# Designing an antibody Fv against a Bacillales helix-turn-helix protein

The target is a helix-turn-helix domain-containing protein from Bacillales.

Target sequence: MEYKMHVKEIDDYTDYPIDVLMGLTGLGKNTIEKLINEGKLTGIDKNGLTTINGKEFLEWSSSVNQTIDVEKTYYSKMKVDE

Starting Fv, numbered sequentially along each chain: VH: QVQLQESGPGLVAPSQSLSITCTVSGFDLRYIPINWVRQPPGKGLEWLGMIEFYDFKGYNSALKSRLSISKDNSKSQVFLKMNSLHTDDTARYYCARLLRGSMAYWGQGTTLTVSS VL: DIVLTQSPASLSASVGETVTITCRASGNIKNRLAWYQQKQGKSPQLLVYSASKLADGVPSRFSGSGSGTQYSLKINSLQPEDFGSYYCQHYDGSTATFGGGTKLEIK

Structure prediction before any mutation:
Amino acid sequence: MEYKMHVKEIDDYTDYPIDVLMGLTGLGKNTIEKLINEGKLTGIDKNGLTTINGKEFLEWSSSVNQTIDVEKTYYSKMKVDE
Amino acid sequence: QVQLQESGPGLVAPSQSLSITCTVSGFDLRYIPINWVRQPPGKGLEWLGMIEFYDFKGYNSALKSRLSISKDNSKSQVFLKMNSLHTDDTARYYCARLLRGSMAYWGQGTTLTVSS
Amino acid sequence: DIVLTQSPASLSASVGETVTITCRASGNIKNRLAWYQQKQGKSPQLLVYSASKLADGVPSRFSGSGSGTQYSLKINSLQPEDFGSYYCQHYDGSTATFGGGTKLEIK
């Protein structure tokens, strides 16, 4: 499967909540959850949120070495600013 | 294209408060960390603090009691507030975008002079 | 808290020379180090990130190296535009710190 996503703004130092990772990359929630369920990404609990390490994400994105079907949409109604 | 621009009062009296605004464009402020850095005349760079997603914040421990960083994502603005100003707070104040542990994009800076 | 110690504090060199500036961390920073150039009256400009990765548009005569607590910036074949101040910086995921700076002056 090919993934169409933006990775330039991913920081390998940061553990990203799923909704933040969706906003930065354009990947859909179901896609990210599928990748976690398949063991391609590791979900880590941090402050009550499932997070994904940016370095692990960048390594995975390089391994797929392709671009396809990601929702290139406005960021969803994620709450960032509270 | 990524841009950052600081604006502030220029001159402030001792014991007063500072408020500086960083206006950003070319990226989504909700998700990207913004840092504040200052530089006294003829001296080195000093990190002040940052704000990131979910309003998570970090502060320079030596200055934490006097600093407050906030943002308004809808206006693409980040705010630096500093209380109890002293003449040693005279410096050029920068905002910068953090990525990959580094700051590739900086504003031009705004000068604050603290003087009677 | 990590402390970064740069050396030398200042350095005089001629165009065409090769110089090395060092940054020592008080603890292992796992290559989480950046280098900046600052010309008089200008904002800092990123040269190197992640200890050794060259930022976009930076000439290849700049290179970063090191690991653990010891890091270096090397400038080969100095050009007139390379004179200015240089800073190292560490970011631990929550806070950042800068080294004290190195002033590189024309001899």

All structures and binding effects here are computed predictions, with nothing measured experimentally.

## 1. VH P33K

VH P33, in CDR-H1, has no lasting contact with the target. With lysine there, the mutant scores above the starting design and becomes the parent.

VH K33 forms a salt bridge with target D11 and both hydrogen-bonds to and rests against target T14. A long, positive side chain plausibly suits this acidic loop. The Fv also repositions: VH F56 picks up target K46, N47 and L49, while VH I32 leaves target E9 and VH Y54 leaves target V20.

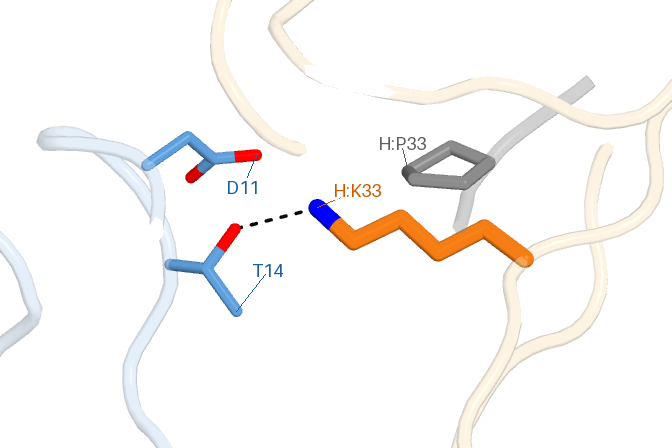
VH P33K beside target D11 and T14, with the old side chain gray, the new one orange and target residues blue. In every panel, a dashed line is a polar contact in that particular model; the discussion ignores those that don't recur across predictions.

## 2. VH G101P

In CDR-H3, VH G101 hydrogen-bonds through its backbone to target Y13. The proline mutant scores below the parent.

That bond disappears with nothing in its place, and VH F56 loses target K46 and L49. Proline has no backbone NH and restricts the chain's shape, so the loop may need glycine's freedom.

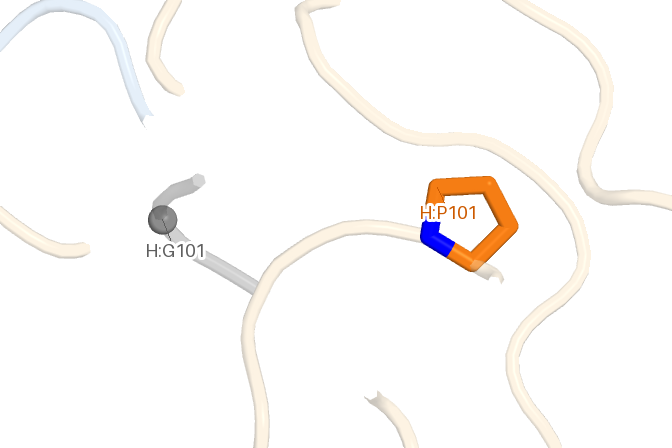
VH G101P, with the old binder overlaid on the new pose and no target residue close enough to draw.

## 3. VH Y54H

VH Y54, in CDR-H2, lies against target P17, D19 and L49 and hydrogen-bonds to D19. Histidine scores about level with the parent and is not kept.

The smaller ring retains the hydrogen bond and still covers target P17 and L49, which probably explains the tie. Elsewhere, the salt bridge from VH K33 to target D11 lapses, as does the contact between VH F56 and target K46.

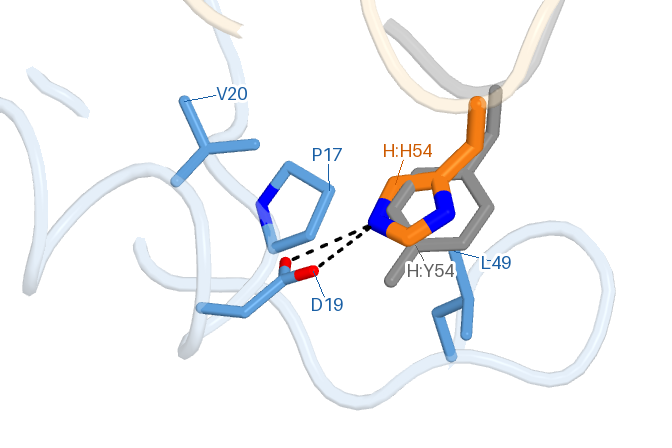
VH Y54H with target P17, D19, V20 and L49.

## 4. VH Y54M and VH G101S

These substitutions replace the ring that meets target P17, D19 and L49 and the glycine bonded to target Y13. Together they score below the parent.

VH M54 touches only target L49, while VH S101 hydrogen-bonds to target D11, partly through its backbone. Methionine lacks the polar ring shared by tyrosine and histidine, a plausible cost, although the serine could also be responsible.

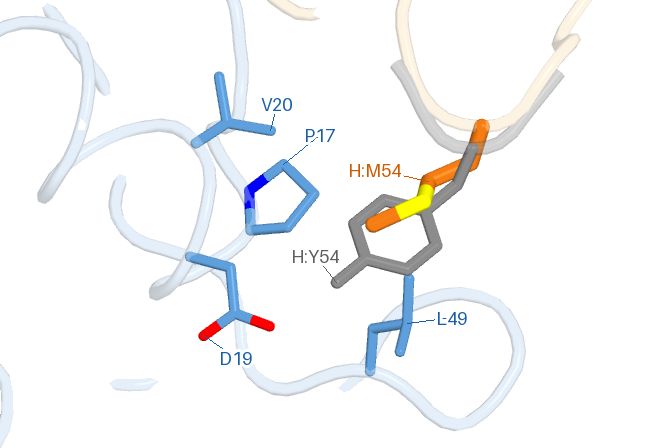
VH Y54M with target P17, D19, V20 and L49.

## 5. VH F53K

VH F53, in CDR-H2, nestles against target T14, Y16, P17 and V20. Lysine here scores far below the parent.

The model cannot place the complex with confidence, so there are no new contacts to interpret. This largely nonpolar patch probably favors a flat hydrophobic ring over a flexible, charged chain.

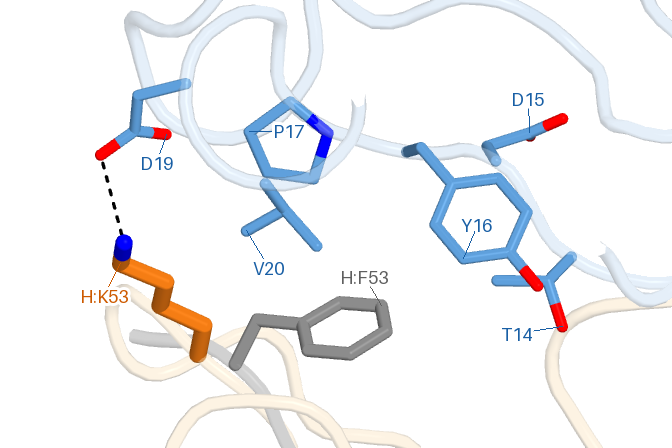
VH F53K with target T14, D15, Y16, P17, D19 and V20.

## 6. VH Y54H and VH L99F

The substitution at VH Y54, beside target P17, D19 and L49, is now paired with one at VH L99, a CDR-H3 residue touching target E9. The mutant scores far above the parent and takes its place.

VH F99 spreads across target E9, I10 and D11, while VH H54 behaves as in mutant 3. Since histidine alone changed little, phenylalanine likely supplies the gain by covering more of the loop. The contacts lost in mutant 3 go again, along with a hydrogen bond from VH R100 to the backbone of target K8.

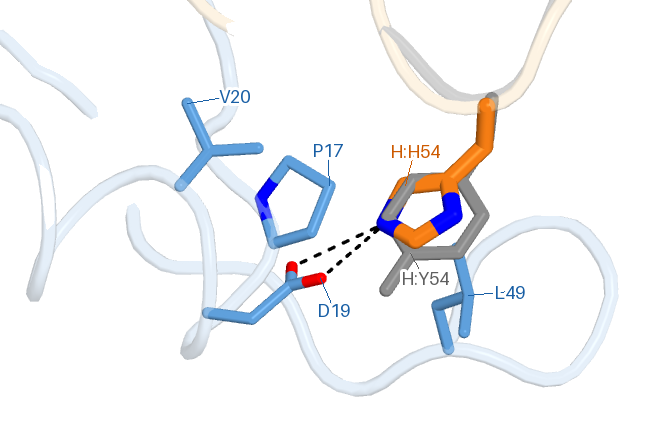
VH Y54H with target P17, D19, V20 and L49.

## 7. VH F53L and VH R100F

VH F53 covers target T14, Y16, P17 and V20, and VH R100 leans on target D11 with a backbone hydrogen bond. This pair scores far below the parent.

VH L53 keeps only target Y16 and V20. VH F100 preserves the backbone bond and extends to target D12 and Y13. Reduced coverage at VH 53 is a likely cause, but removing a positive charge beside an acidic loop may matter too.

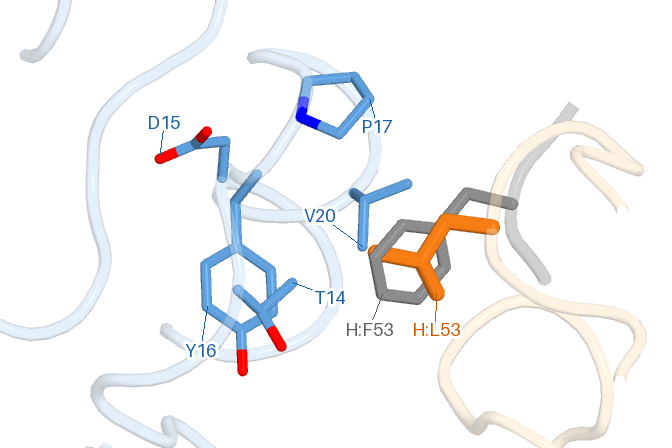
VH F53L with target T14, D15, Y16, P17 and V20.

## 8. VH F53V and VH F99K

Two rings are replaced: VH F53, over target T14, Y16, P17 and V20, and VH F99, along target E9 to D11. The result scores far below the parent.

No reliable binding arrangement emerges. Valine is probably too short to span its patch, and lysine lacks a ring's broad face, but their effects cannot be separated.

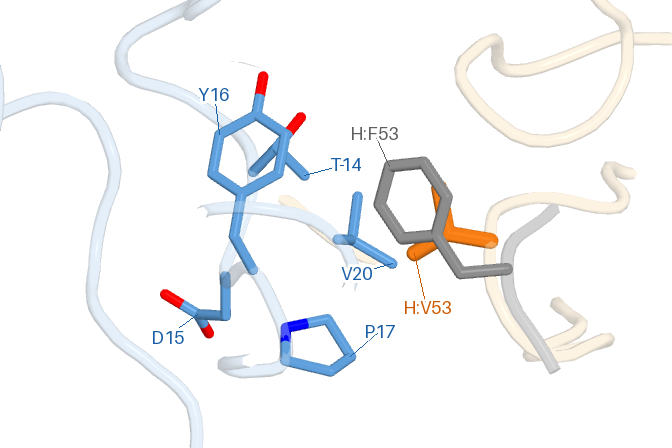
VH F53V with target T14, D15, Y16, P17 and V20.

## 9. VH K33D

In the current parent, VH K33 touches and hydrogen-bonds to target T14. Switching to aspartate gives a mutant that scores far below it.

The docking again becomes uncertain. Aspartate is shorter and would put a negative charge near target D11, so lysine's charge may matter even without a steady salt bridge.

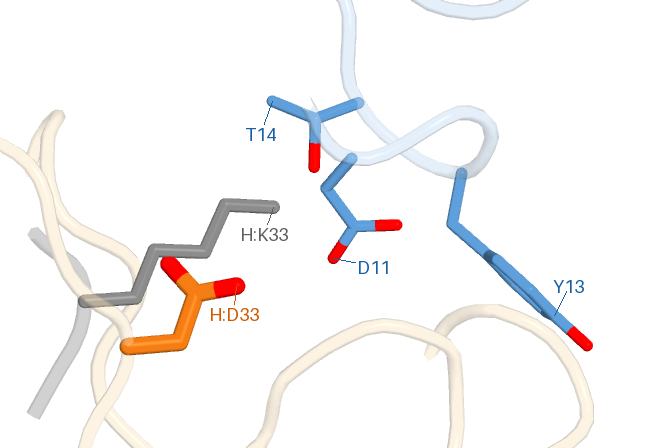
VH K33D with target D11, Y13 and T14.

## 10. VL R32Y and VL Y91W

VL R32 in CDR-L1 and VL Y91 in CDR-L3 both rest against target Y13. The double mutant scores roughly even with the parent, which stays.

VL Y32 maintains the contact, VL W91 does not, and VH F27 loses target E9. Larger rings bring no evident benefit around target Y13, although opposing effects could be cancelling.

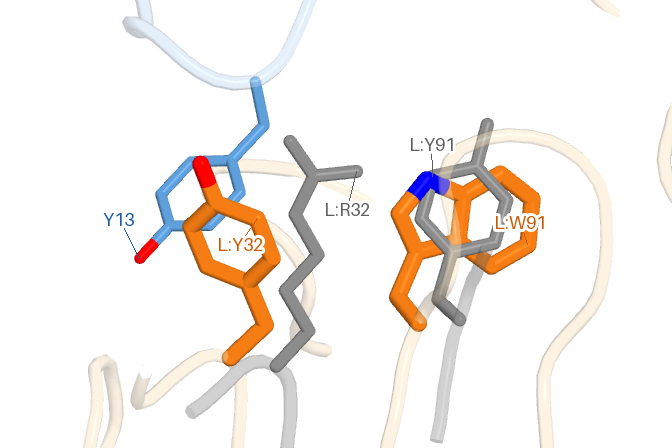
VL R32Y and VL Y91W around target Y13.

## 11. VH Y31L and VL Y91A

VH Y31, in CDR-H1, sits on a target helix at V20, G23 and L24, while VL Y91 touches target Y13. This combination scores above the parent, and both substitutions carry forward.

VH L31 meets the same helix residues, and VL A91 has no regular partner. Leucine may fit the nonpolar helix face more neatly, or alanine may relieve crowding. The contacts do not explain the gain or show which substitution provides it.

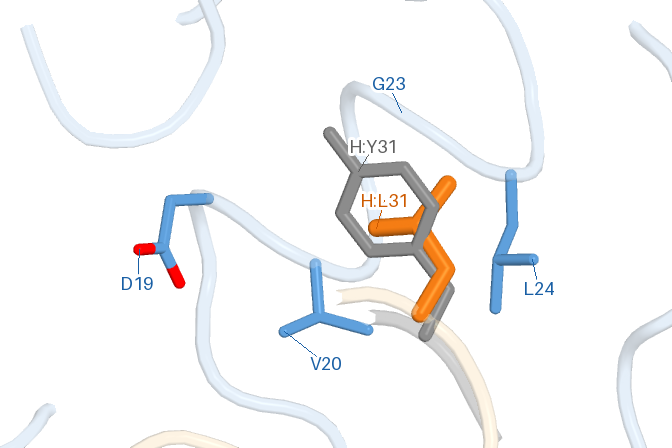
VH Y31L with target D19, V20, G23 and L24.

## 12. VH F27W and VH L31G

VH F27 contacts target E9 and L24, next to VH L31 on target V20, G23 and L24. Enlarging one and removing the other's side chain scores below the parent.

VH W27 only grazes target E9 and M78, and VH G31 only brushes target V20, L24 and Y75. CDR-H1 seems to lose its snug fit on the helix, through either substitution or both.

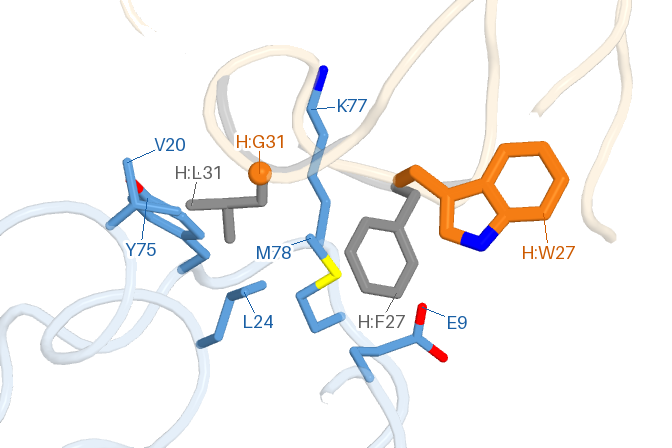
VH F27W and VH L31G near target E9, V20, L24, Y75, K77 and M78, with the old binder overlaid on the new pose.

## 13. VH G101P and VL T95S

VH G101 now has just a glancing contact with target Y13, and VL T95, in CDR-L3, has no consistent partner. The mutant scores far below the parent.

The Fv settles differently, with VH P101 against target I10 and D11, and VH F99 moved from target E9, I10 and D11 to Y13. VL S50 gains hydrogen bonds to target D12 and Y13, while VL S95 stays unengaged. Displacing VH F99 is the likely cost.

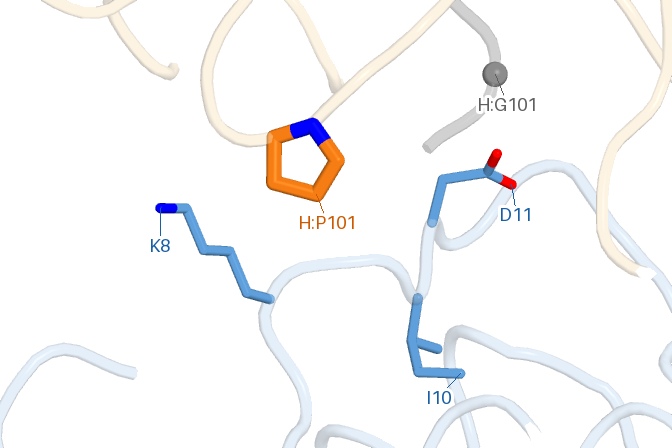
VH G101P near target K8, I10 and D11, with the old binder overlaid on the new pose.

## 14. VH G101P

Here proline alone replaces the glycine that skims target Y13. It scores below the parent.

VH P101 finds no partner, and the Fv moves, breaking the backbone bond from VH R100 to target D11. VH F27 reaches target Y75 and VH M103 reaches target E9, apparently without compensating. Proline alone thus carries a penalty, probably by reshaping CDR-H3, though a smaller one than in mutant 13.

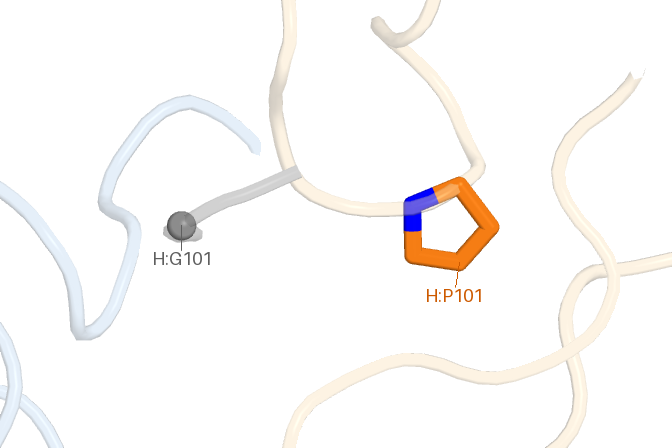
VH G101P, with the old binder overlaid on the new pose and no target residue near enough to show.

## 15. VH G101P and VL S94Y

The substitution at VH G101, near target Y13, is joined by one at VL S94, a CDR-L3 residue with no stable contact. Together they score far below the parent.

VL Y94 lightly touches target K46 and N47, and VH P101 has no partner. In the altered pose, VL S50 bonds to target D12, but VH F99 loses target E9 and I10, and VH R100 loses its bond to target D11. A disturbed CDR-H3 again looks responsible.

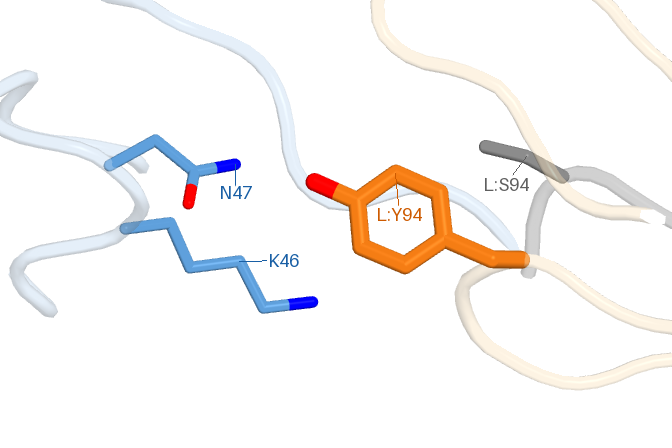
VL S94Y with target K46 and N47.

## 16. VH M103F and VL S94Y

Neither VH M103, in CDR-H3, nor VL S94 regularly touches the target. With aromatic residues at both, the mutant scores about the same as the parent and is not adopted.

VH F103 remains out of contact, while VL Y94 rests against and hydrogen-bonds to target K46. This added contact appears to be worth little. Its tolerance here also points toward proline as the main problem in mutant 15.

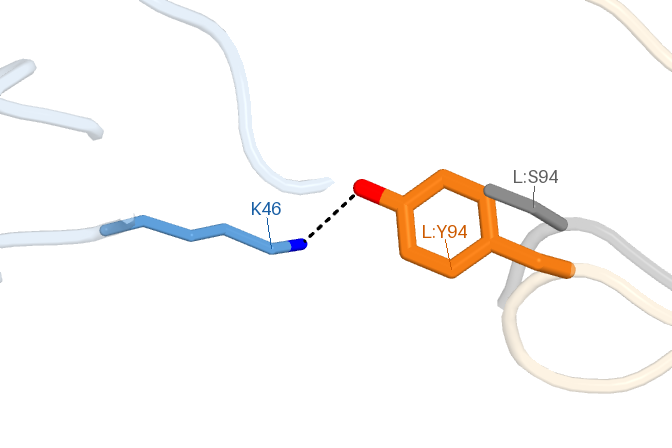
VL S94Y with target K46.

## 17. VH R97S

VH R97, in CDR-H3, forms a salt bridge with target E9. Serine scores below the parent.

The short, neutral side chain makes no lasting contact, and the Fv changes position. The charge pair probably helps anchor CDR-H3 on the acidic loop.

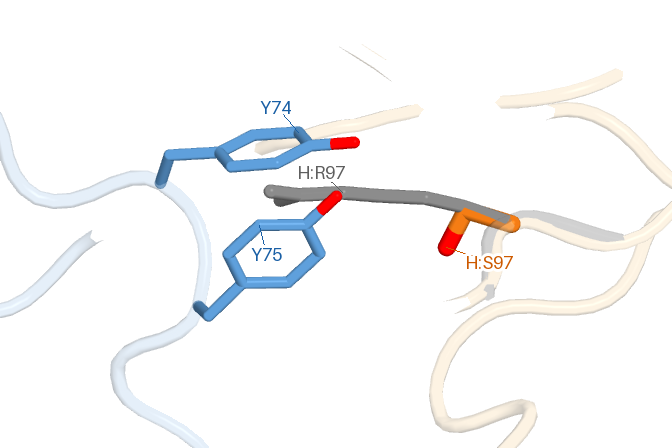
VH R97S near target Y74 and Y75, with the old binder overlaid on the new pose.

## 18. VH G101P and VL K53N

VH G101 skims target Y13, and VL K53, in CDR-L2, has no steady partner. This mutant scores far below the parent.

VH P101 grazes target D11 and VL N53 stays unengaged. As the Fv reorients, VH F99 again trades target E9, I10 and D11 for Y13. A new salt bridge from VH R100 to target E9 and a backbone bond between VL S50 and target Y13 apparently cannot make up for it. The contacts do not reveal what asparagine contributes.

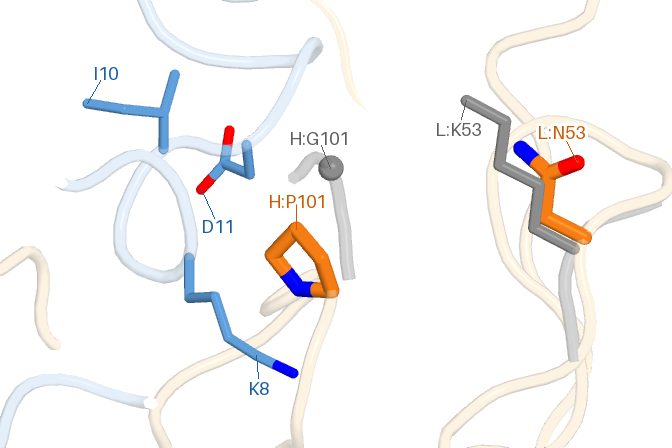
VH G101P and VL K53N, showing target K8, I10 and D11, with the old binder overlaid on the new pose.

## The final design and what the target favors

Mutant 11 is the best overall, scoring far above the start with a confidently predicted interface. It carries VH Y31L, P33K, Y54H and L99F, plus VL Y91A.

Final sequence: VH: QVQLQESGPGLVAPSQSLSITCTVSGFDLRLIKINWVRQPPGKGLEWLGMIEFHDFKGYNSALKSRLSISKDNSKSQVFLKMNSLHTDDTARYYCARLFRGSMAYWGQGTTLTVSS VL: DIVLTQSPASLSASVGETVTITCRASGNIKNRLAWYQQKQGKSPQLLVYSASKLADGVPSRFSGSGSGTQYSLKINSLQPEDFGSYYCQHADGSTATFGGGTKLEIK

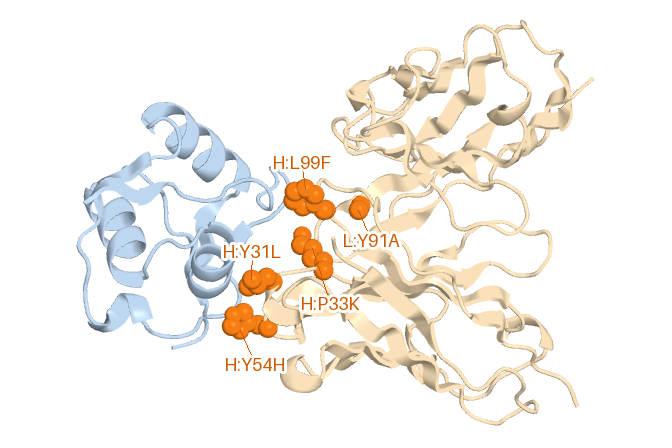
The final complex, with the target pale blue, the binder pale orange and side chains that differ from the start as orange spheres.

Along the target loop from E9 to T14, the predictions favor positive charge combined with aromatic coverage: arginine at VH 97 for E9, lysine at VH 33 for T14 near D11, and phenylalanine at VH 99 across E9 to D11. VH R100 adds a backbone bond to target D11.

Around target Y16 and P17, they favor phenylalanine at VH 53 and a hydrogen-bonding ring, histidine or tyrosine, at VH 54 for target D19. The target helix at V20, G23 and L24 suits hydrophobic side chains such as VH L31 and F27. VL R32 and S50 attend to target Y13, while VL 91 can be small.

The predictions argue against aspartate at VH 33, lysine or smaller aliphatic residues at VH 53, and loss of the arginine at VH 97. Proline at VH 101 is disfavored in every combination tried, and new contacts elsewhere do not offset moving VH F99 off its stretch of the target loop.